# Fitting a minibinder to a PIN domain

How can a binder cover a surface where greasy side chains lie among polar amides and exposed backbone? Burying nonpolar groups is generally favorable, but polar groups that lose their water need new hydrogen-bond partners. This site on a PIN domain-containing protein from Nostocales presents that mixture across helices, strands and loops.

Target sequence: MRAVIADTGPLYAAVDVDDQYHERSQAELQRINTENLIILVPFPIYLETYNLLLYRLGTEQAISFARQCIGAVHFVNPSQERYIAAVEKAARFPDQRITLCDAVTAILSEEMKLPVWTYDYHFDLMLVQVWR

Starting minibinder, 80 residues: SYEAYEKVFNKVLKKTVSPLGRQLILQYLRKRILEDPDGELDFDHPFLKQFKLTDEQKEVIKEMYDYMKKEYKKEEKEKQ

Predicted structure:
């Protein structure tokens, strides 16, 4: 299965026309489709993206994003075991502010052997493959 | 070619469907093909219904879908 695991940065940027990465995210989304790749979205990333859209752009744009993702993307709901492992992964980088959303996403990337679609250098620090 | 279908798809859908929406429709079509490569589109499915598509837009989406199915089946044959 050819896929990318989506992070919050590109998903948010694809919606917010004022985001510094808006044009880049739109081009990358088009490239994902051209390359016949599916988009995998971890549920914690879906929730984080929705919440960020809600607080910055309001309910209407956040709900529209949520509805459009439900039919279009493939969701991954990490197990409790993966969240427990995510805490330990984040603890390995105490001088960085690695969120549990990022850590669990990195674990999924390693287990599924799929690259992460992100603008966050913390994924490079965690030595996961970043989709470029 | 994919680019030719994409050009018509974007031209017809941009009247009422955002750039993000158009790319997510393409992801939806891919998901449908992977799940049921012999199936037909259901424009009453909640995902598609949310876009309130015109008949012209539905026709263009179906043309894109049929092309993508054809290419998917061709690629599956080439893996054998």

Every structure and every effect on binding described here comes from computation, not experiment. Each design makes replacements in the parent, meaning the best binder so far.

## The central helix and its neighbors

Is a gain, a loss or no change predicted from p.Tyr28Leu?

Result: A loss, so the parent stays. In binder helix 2, the Tyr28 ring rests against target Gly71, whereas leucine only grazes target Gly71 and Ala72. A flat ring may cover this loop better than a shorter, branched side chain.

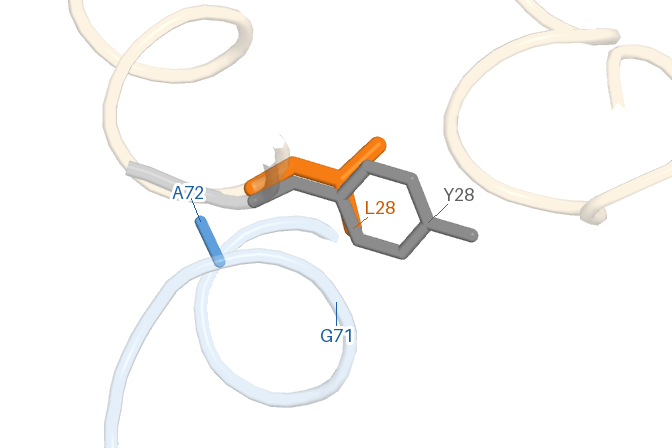
The p.Tyr28Leu replacement beside target Gly71 and Ala72, with the old side chain gray, the new one orange and target residues blue. Here and below, any dashes link polar atoms that lie close in one sampled model; the text follows the consensus of the predictions, so the two can differ.

Does the design with p.Gln27Ala and p.Phe47Leu retain less predicted affinity than the parent?

Result: Yes, far less, and it is dropped. Binder Gln27 hydrogen-bonds to target Asn33 and the backbone of target Leu37 and Ile39, while Phe47 in helix 3 covers target Gln68, Gly71 and Ala72. Alanine cannot make those side-chain bonds, and leucine offers less surface. However, this design cannot be placed reliably on the target, and neither replacement can be blamed alone.

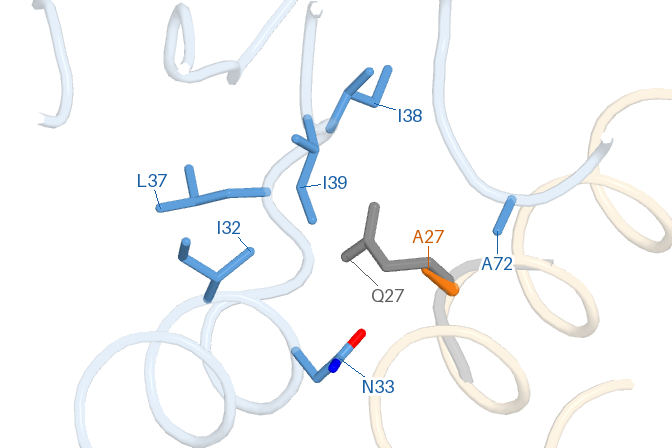
The p.Gln27Ala replacement among target Asn33, Leu37, Ile39 and Ala72.

Is the design with p.Leu34Met and p.Glu75Lys a predicted improvement over the parent?

Result: No, it is on par, and the parent stays. Binder Met34 meets target Ile38 more fully than leucine does, while position 75 in helix 4 only skims target Asn36 with either charge. Binder Leu20 loosens against target Ala14 and Val15, possibly offsetting the added contact.

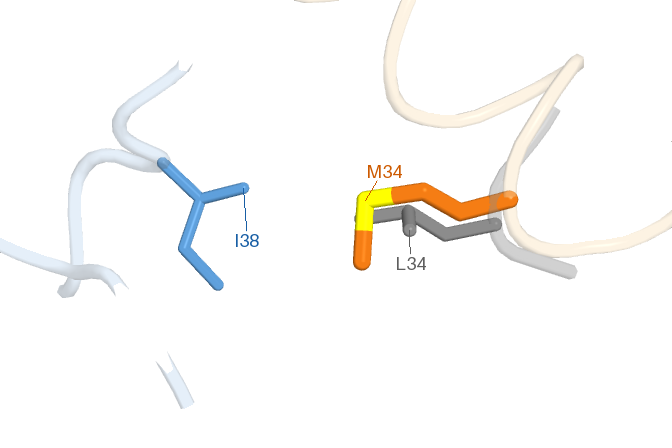
The p.Leu34Met replacement next to target Ile38.

## Along the target's Gly71 loop

Do p.Leu29Asn and p.Phe47Tyr bring a computed gain, a loss or no change?

Result: A gain, and both carry forward. Binder Tyr47 keeps an aromatic ring against target Gln68 and Ala72, reaches target Ile70, and hydrogen-bonds to the target Gln68 backbone. Binder Gln50 also gains a bond to the target Arg67 backbone. Binder position 29 makes no lasting contact before or after, so tyrosine is the likelier contributor, though it is not tested alone.

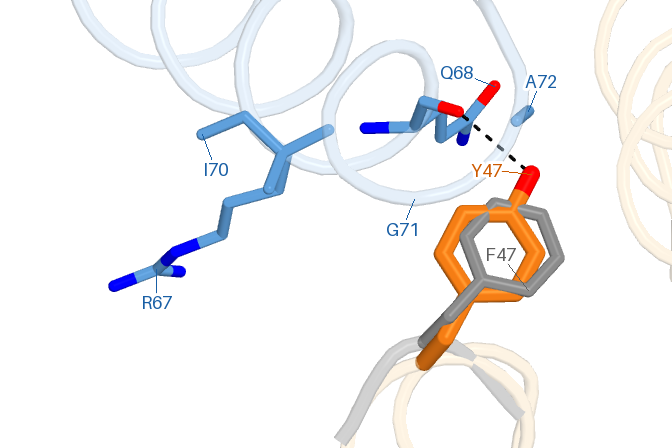
The p.Phe47Tyr replacement near target Arg67, Gln68, Ile70 and Ala72.

With p.Arg32Gln and p.Tyr47Phe, is the expected affinity lower than the parent's?

Result: Yes, it is lower, and neither is kept. Without its hydroxyl, binder residue 47 loses the bond to target Gln68, and binder Gln50 lets go of target Arg67. Binder position 32 has no stable target partner in either form here. This suggests that the backbone bonds help, although the paired replacement leaves the cause open.

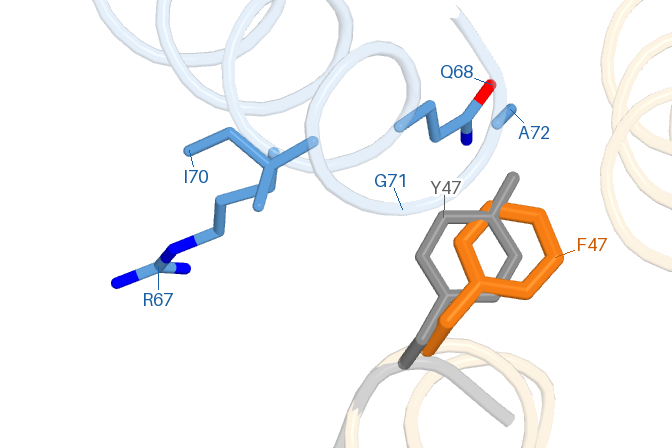
The p.Tyr47Phe replacement beside target Arg67, Gln68, Gly71 and Ala72.

Does p.Lys31Leu improve on the parent's modelled binding?

Result: Yes, and this design becomes the parent. Binder Lys31 bonds to the target Val73 backbone and leans on target His74. Leucine exchanges these for nonpolar contacts with target Ile38, Ala72 and Val73, while binder Arg32 gains a bond to the target Gly71 backbone. Both effects may contribute in this setting.

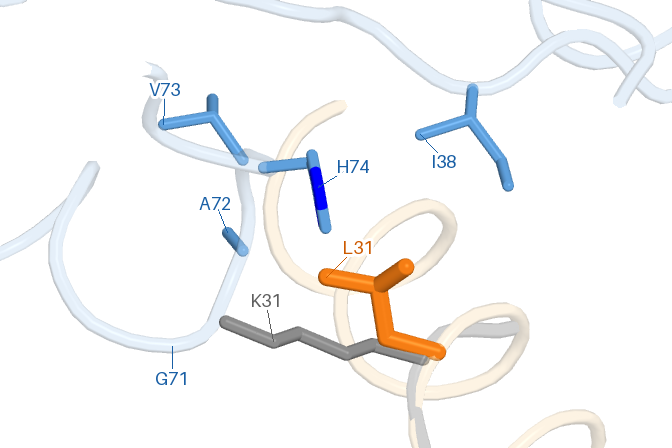
The p.Lys31Leu replacement among target Ile38, Ala72, Val73 and His74.

## Facing the target's helices

Gain, loss or no change: what is predicted for p.Leu20Phe with p.Leu24Met?

Result: A gain, and both join the parent. In helix 2, Leu20 only brushes the target's helices, whereas Phe20 settles against target Ala14, Val15, Leu29, Phe65, Gln68 and Cys69. Binder Met24 keeps leucine's contacts with target Gln68 and Ala72 and adds target Leu29. Together, the larger ring and flexible chain appear to fill this mostly hydrophobic patch better.

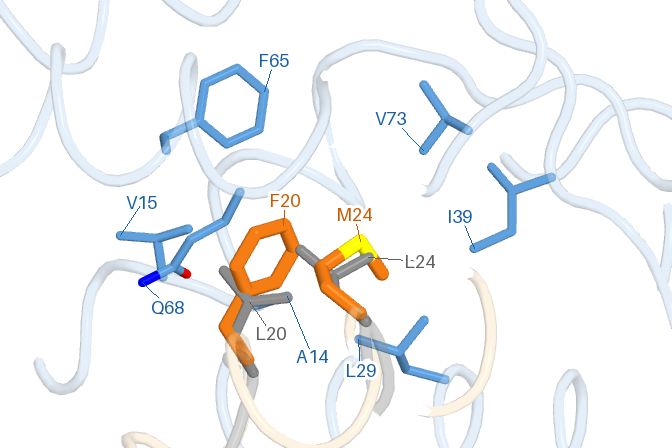
The p.Leu20Phe and p.Leu24Met replacements facing target Ala14, Val15, Leu29, Phe65 and Gln68.

Does the p.Gln23Val design hold less computed affinity than the parent?

Result: Yes, less, so glutamine stays. Binder Gln23 lies against target Leu29 and Gln30 and hydrogen-bonds to target Asn33. Valine, shorter and lacking an amide, keeps only the leucine contact. Binder Glu6 also loses its bond to target Gln30, and binder Phe20 and Met24 slip off target Leu29, suggesting that glutamine helps seat its neighbors.

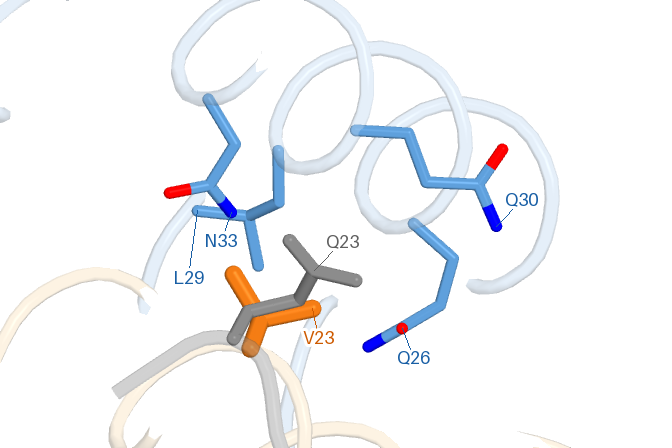
The p.Gln23Val replacement near target Gln26, Leu29, Gln30 and Asn33.

Is p.Phe20Ala expected to improve binding over the parent?

Result: No, it is a step backward and is discarded. Binder Ala20 makes a backbone hydrogen bond to target Gln26 but gives up the ring's broad contact with the target helices. Binder Met24 also trades target Leu29 and Gln68 for target Cys69. This single replacement supports a need for hydrophobic bulk at position 20.

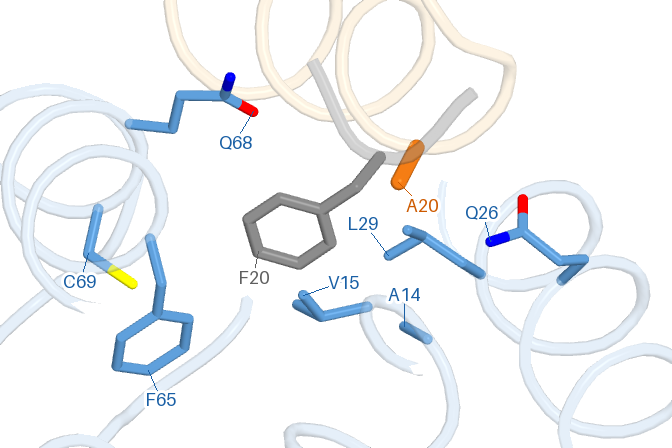
The p.Phe20Ala replacement with target Ala14, Val15, Gln26, Phe65 and Cys69.

Do p.Gln23Phe and p.Met24Phe give a modelled gain, a loss or no change?

Result: A large loss, leaving the parent in place. Binder Phe23 still touches target Leu29 and Gln30, but the bonds to target Asn33 disappear. Binder Phe24 reaches target Ile39 and Val73, while binder Phe20 loses target Leu29 and Cys69. Missing hydrogen bonds and crowding among the rings are both plausible causes.

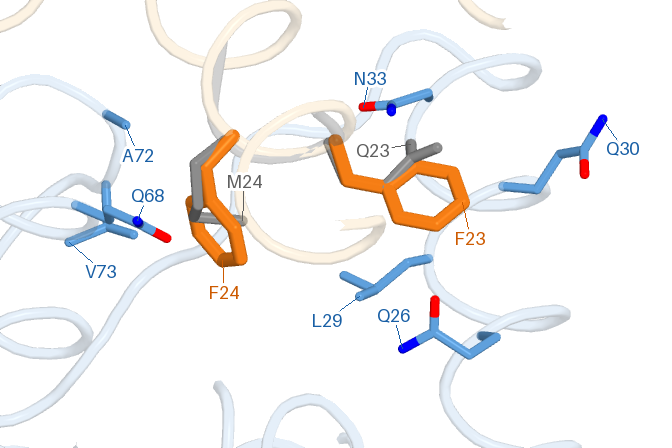
The p.Gln23Phe and p.Met24Phe replacements beside target Leu29, Gln30, Asn33, Ala72 and Val73.

## Where the loop meets the strands

Does the design with p.Tyr28Thr and p.Leu31His retain less predicted affinity than the parent?

Result: Yes, less, and it is set aside. Binder Thr28 scarcely reaches the target loop. His31 keeps leucine's partners, adds target His74 and bonds to the target Ala72 backbone, but binder Tyr47 loses its bond to target Gln68. The outcome fits the earlier cost of removing the ring at position 28, though histidine may share responsibility.

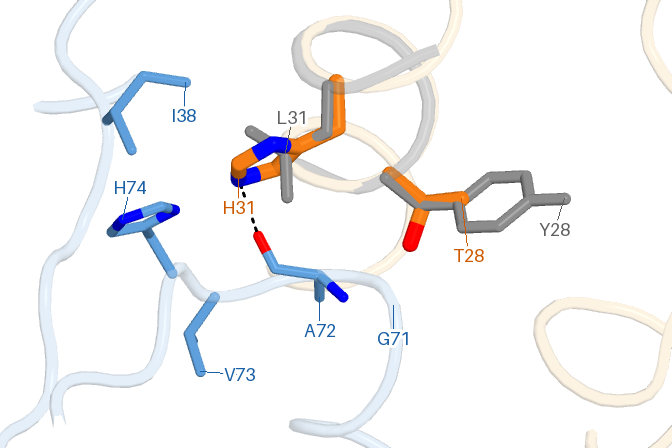
The p.Tyr28Thr and p.Leu31His replacements near target Ile38, Gly71, Ala72 and His74.

Is p.Leu31Lys a computed improvement over the parent?

Result: No, it is on par, and leucine stays. Lysine recovers its bond to the target Val73 backbone and its contact with target His74, while binder Arg32 and Glu6 lose their bonds to the target. Leucine's earlier advantage does not reappear now that Phe20 and Met24 are present, and the contacts do not explain why.

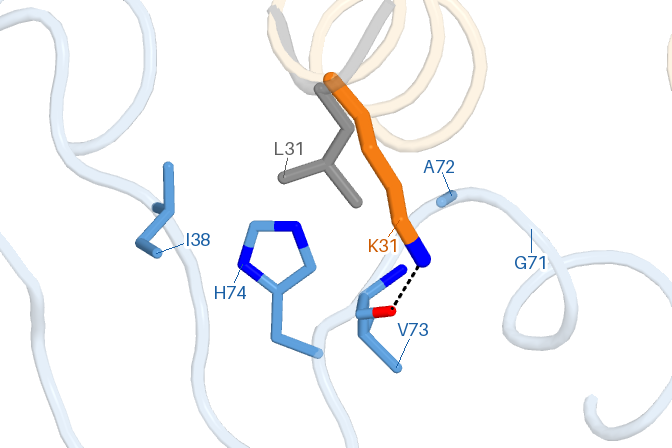
The p.Leu31Lys replacement beside target Ile38, Val73 and His74.

Is a gain, a loss or no change expected from p.Leu31Lys together with p.Glu63Lys?

Result: Essentially no change, so neither is adopted. Binder Lys31 again engages target Val73 and His74, and binder Arg32 again releases target Gly71. Position 63 in helix 4 has no persistent target contact with either charge, which may be why the reversal matters little.

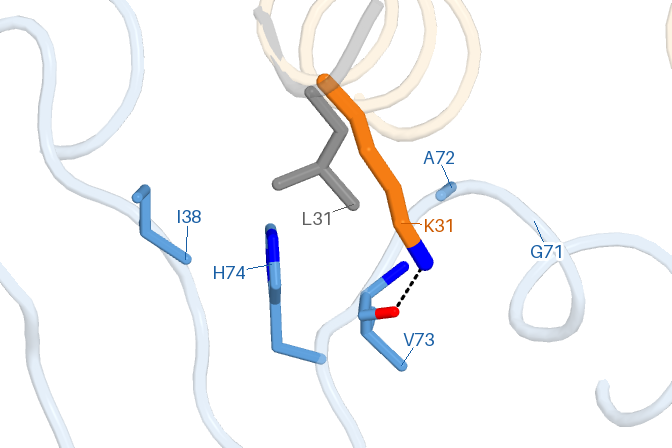
The p.Leu31Lys replacement with target Gly71, Val73 and His74.

## Around the rim and across the helices

Do p.Tyr2Phe and p.Tyr47Phe leave less modelled affinity than the parent has?

Result: No, about the same, and the parent stays. In helix 1, Phe2 keeps contact with target Thr34 and adds target Asn33. Binder Phe47 still covers target Gln68 and Ala72 but loses the backbone bond and target Ile70. Either the hydroxyl matters little here, or the replacement at position 2 compensates.

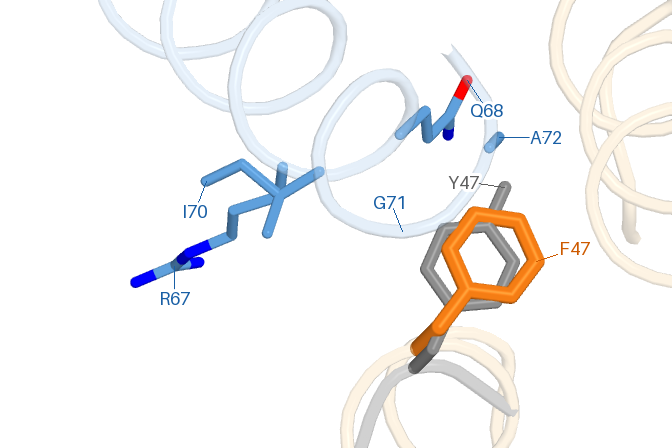
The p.Tyr47Phe replacement near target Gln68, Ile70 and Ala72.

Does pairing p.Phe20Val with p.Arg32Lys improve predicted binding?

Result: No, it is a step backward, and neither carries forward. Binder Val20 reaches only target Ala14 and Val15, and binder Lys32 fails to keep arginine's bond to the target Gly71 backbone. The reduced coverage at position 20 echoes the alanine design, but either replacement could contribute.

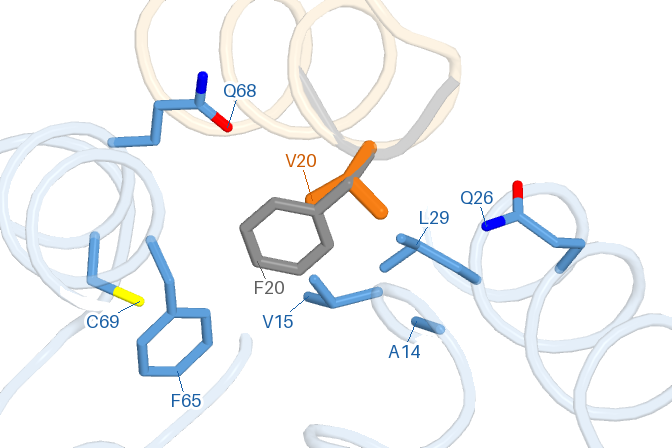
The p.Phe20Val replacement facing target Ala14, Val15, Leu29 and Phe65.

Does p.Arg30Gln produce a computed gain, a loss or no change?

Result: No appreciable change, so arginine stays. Binder Arg30 bonds to target Asn36 and the target Asn33 backbone. Glutamine remains against target Asn36 and bonds instead to the target Leu37 backbone, while binder Glu6 disengages from target Gln30. This edge seems to accept different arrangements of hydrogen bonds.

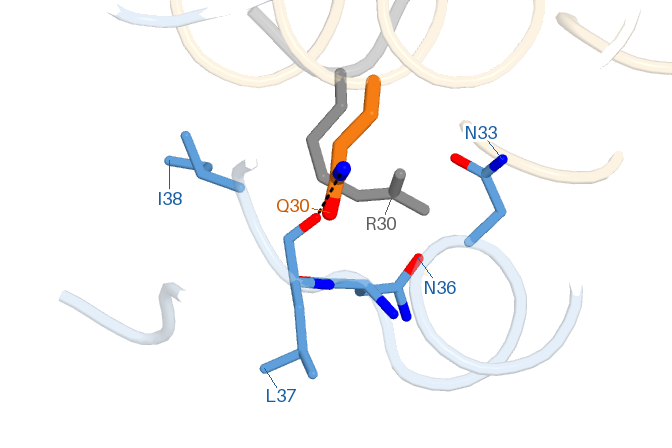
The p.Arg30Gln replacement among target Asn33, Asn36, Leu37 and Ile38.

## The whole interface

The best design carries p.Leu20Phe, p.Leu24Met, p.Leu29Asn, p.Lys31Leu and p.Phe47Tyr. It is predicted to bind far better than the starting minibinder, and its interface is modelled with confidence.

Final sequence: SYEAYEKVFNKVLKKTVSPFGRQMILQYNRLRILEDPDGELDFDHPYLKQFKLTDEQKEVIKEMYDYMKKEYKKEEKEKQ

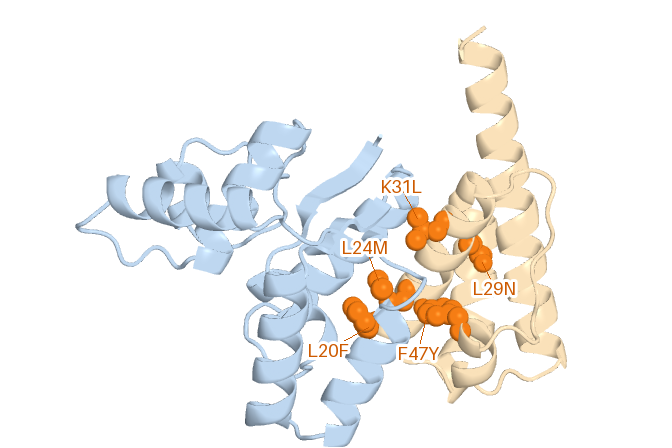
The final complex, with the target pale blue, the binder pale orange and side chains that differ from the start as orange spheres.

What does this target want from a binder?

The predictions favor a helix 2 that combines hydrophobic coverage with well-placed amides. Binder position 20 does best with a large nonpolar ring against the target's helices, accompanied by flexible Met24, whose separate contribution is untested. Gln23 and Gln27 supply hydrogen bonds around target Asn33 and the nearby backbone. Aromatic residues at binder positions 28 and 47 cover the target loop, with the value of the Tyr47 hydroxyl less certain.

There is more freedom at the binder's edges: position 30 accepts arginine or glutamine, and position 31 accepts leucine or lysine in the best design. The predictions argue against shrinking position 20, trading Gln23 for a nonpolar residue or removing the ring at 28. They most strongly disfavor trimming positions 27 and 47 together, or placing phenylalanine at both 23 and 24.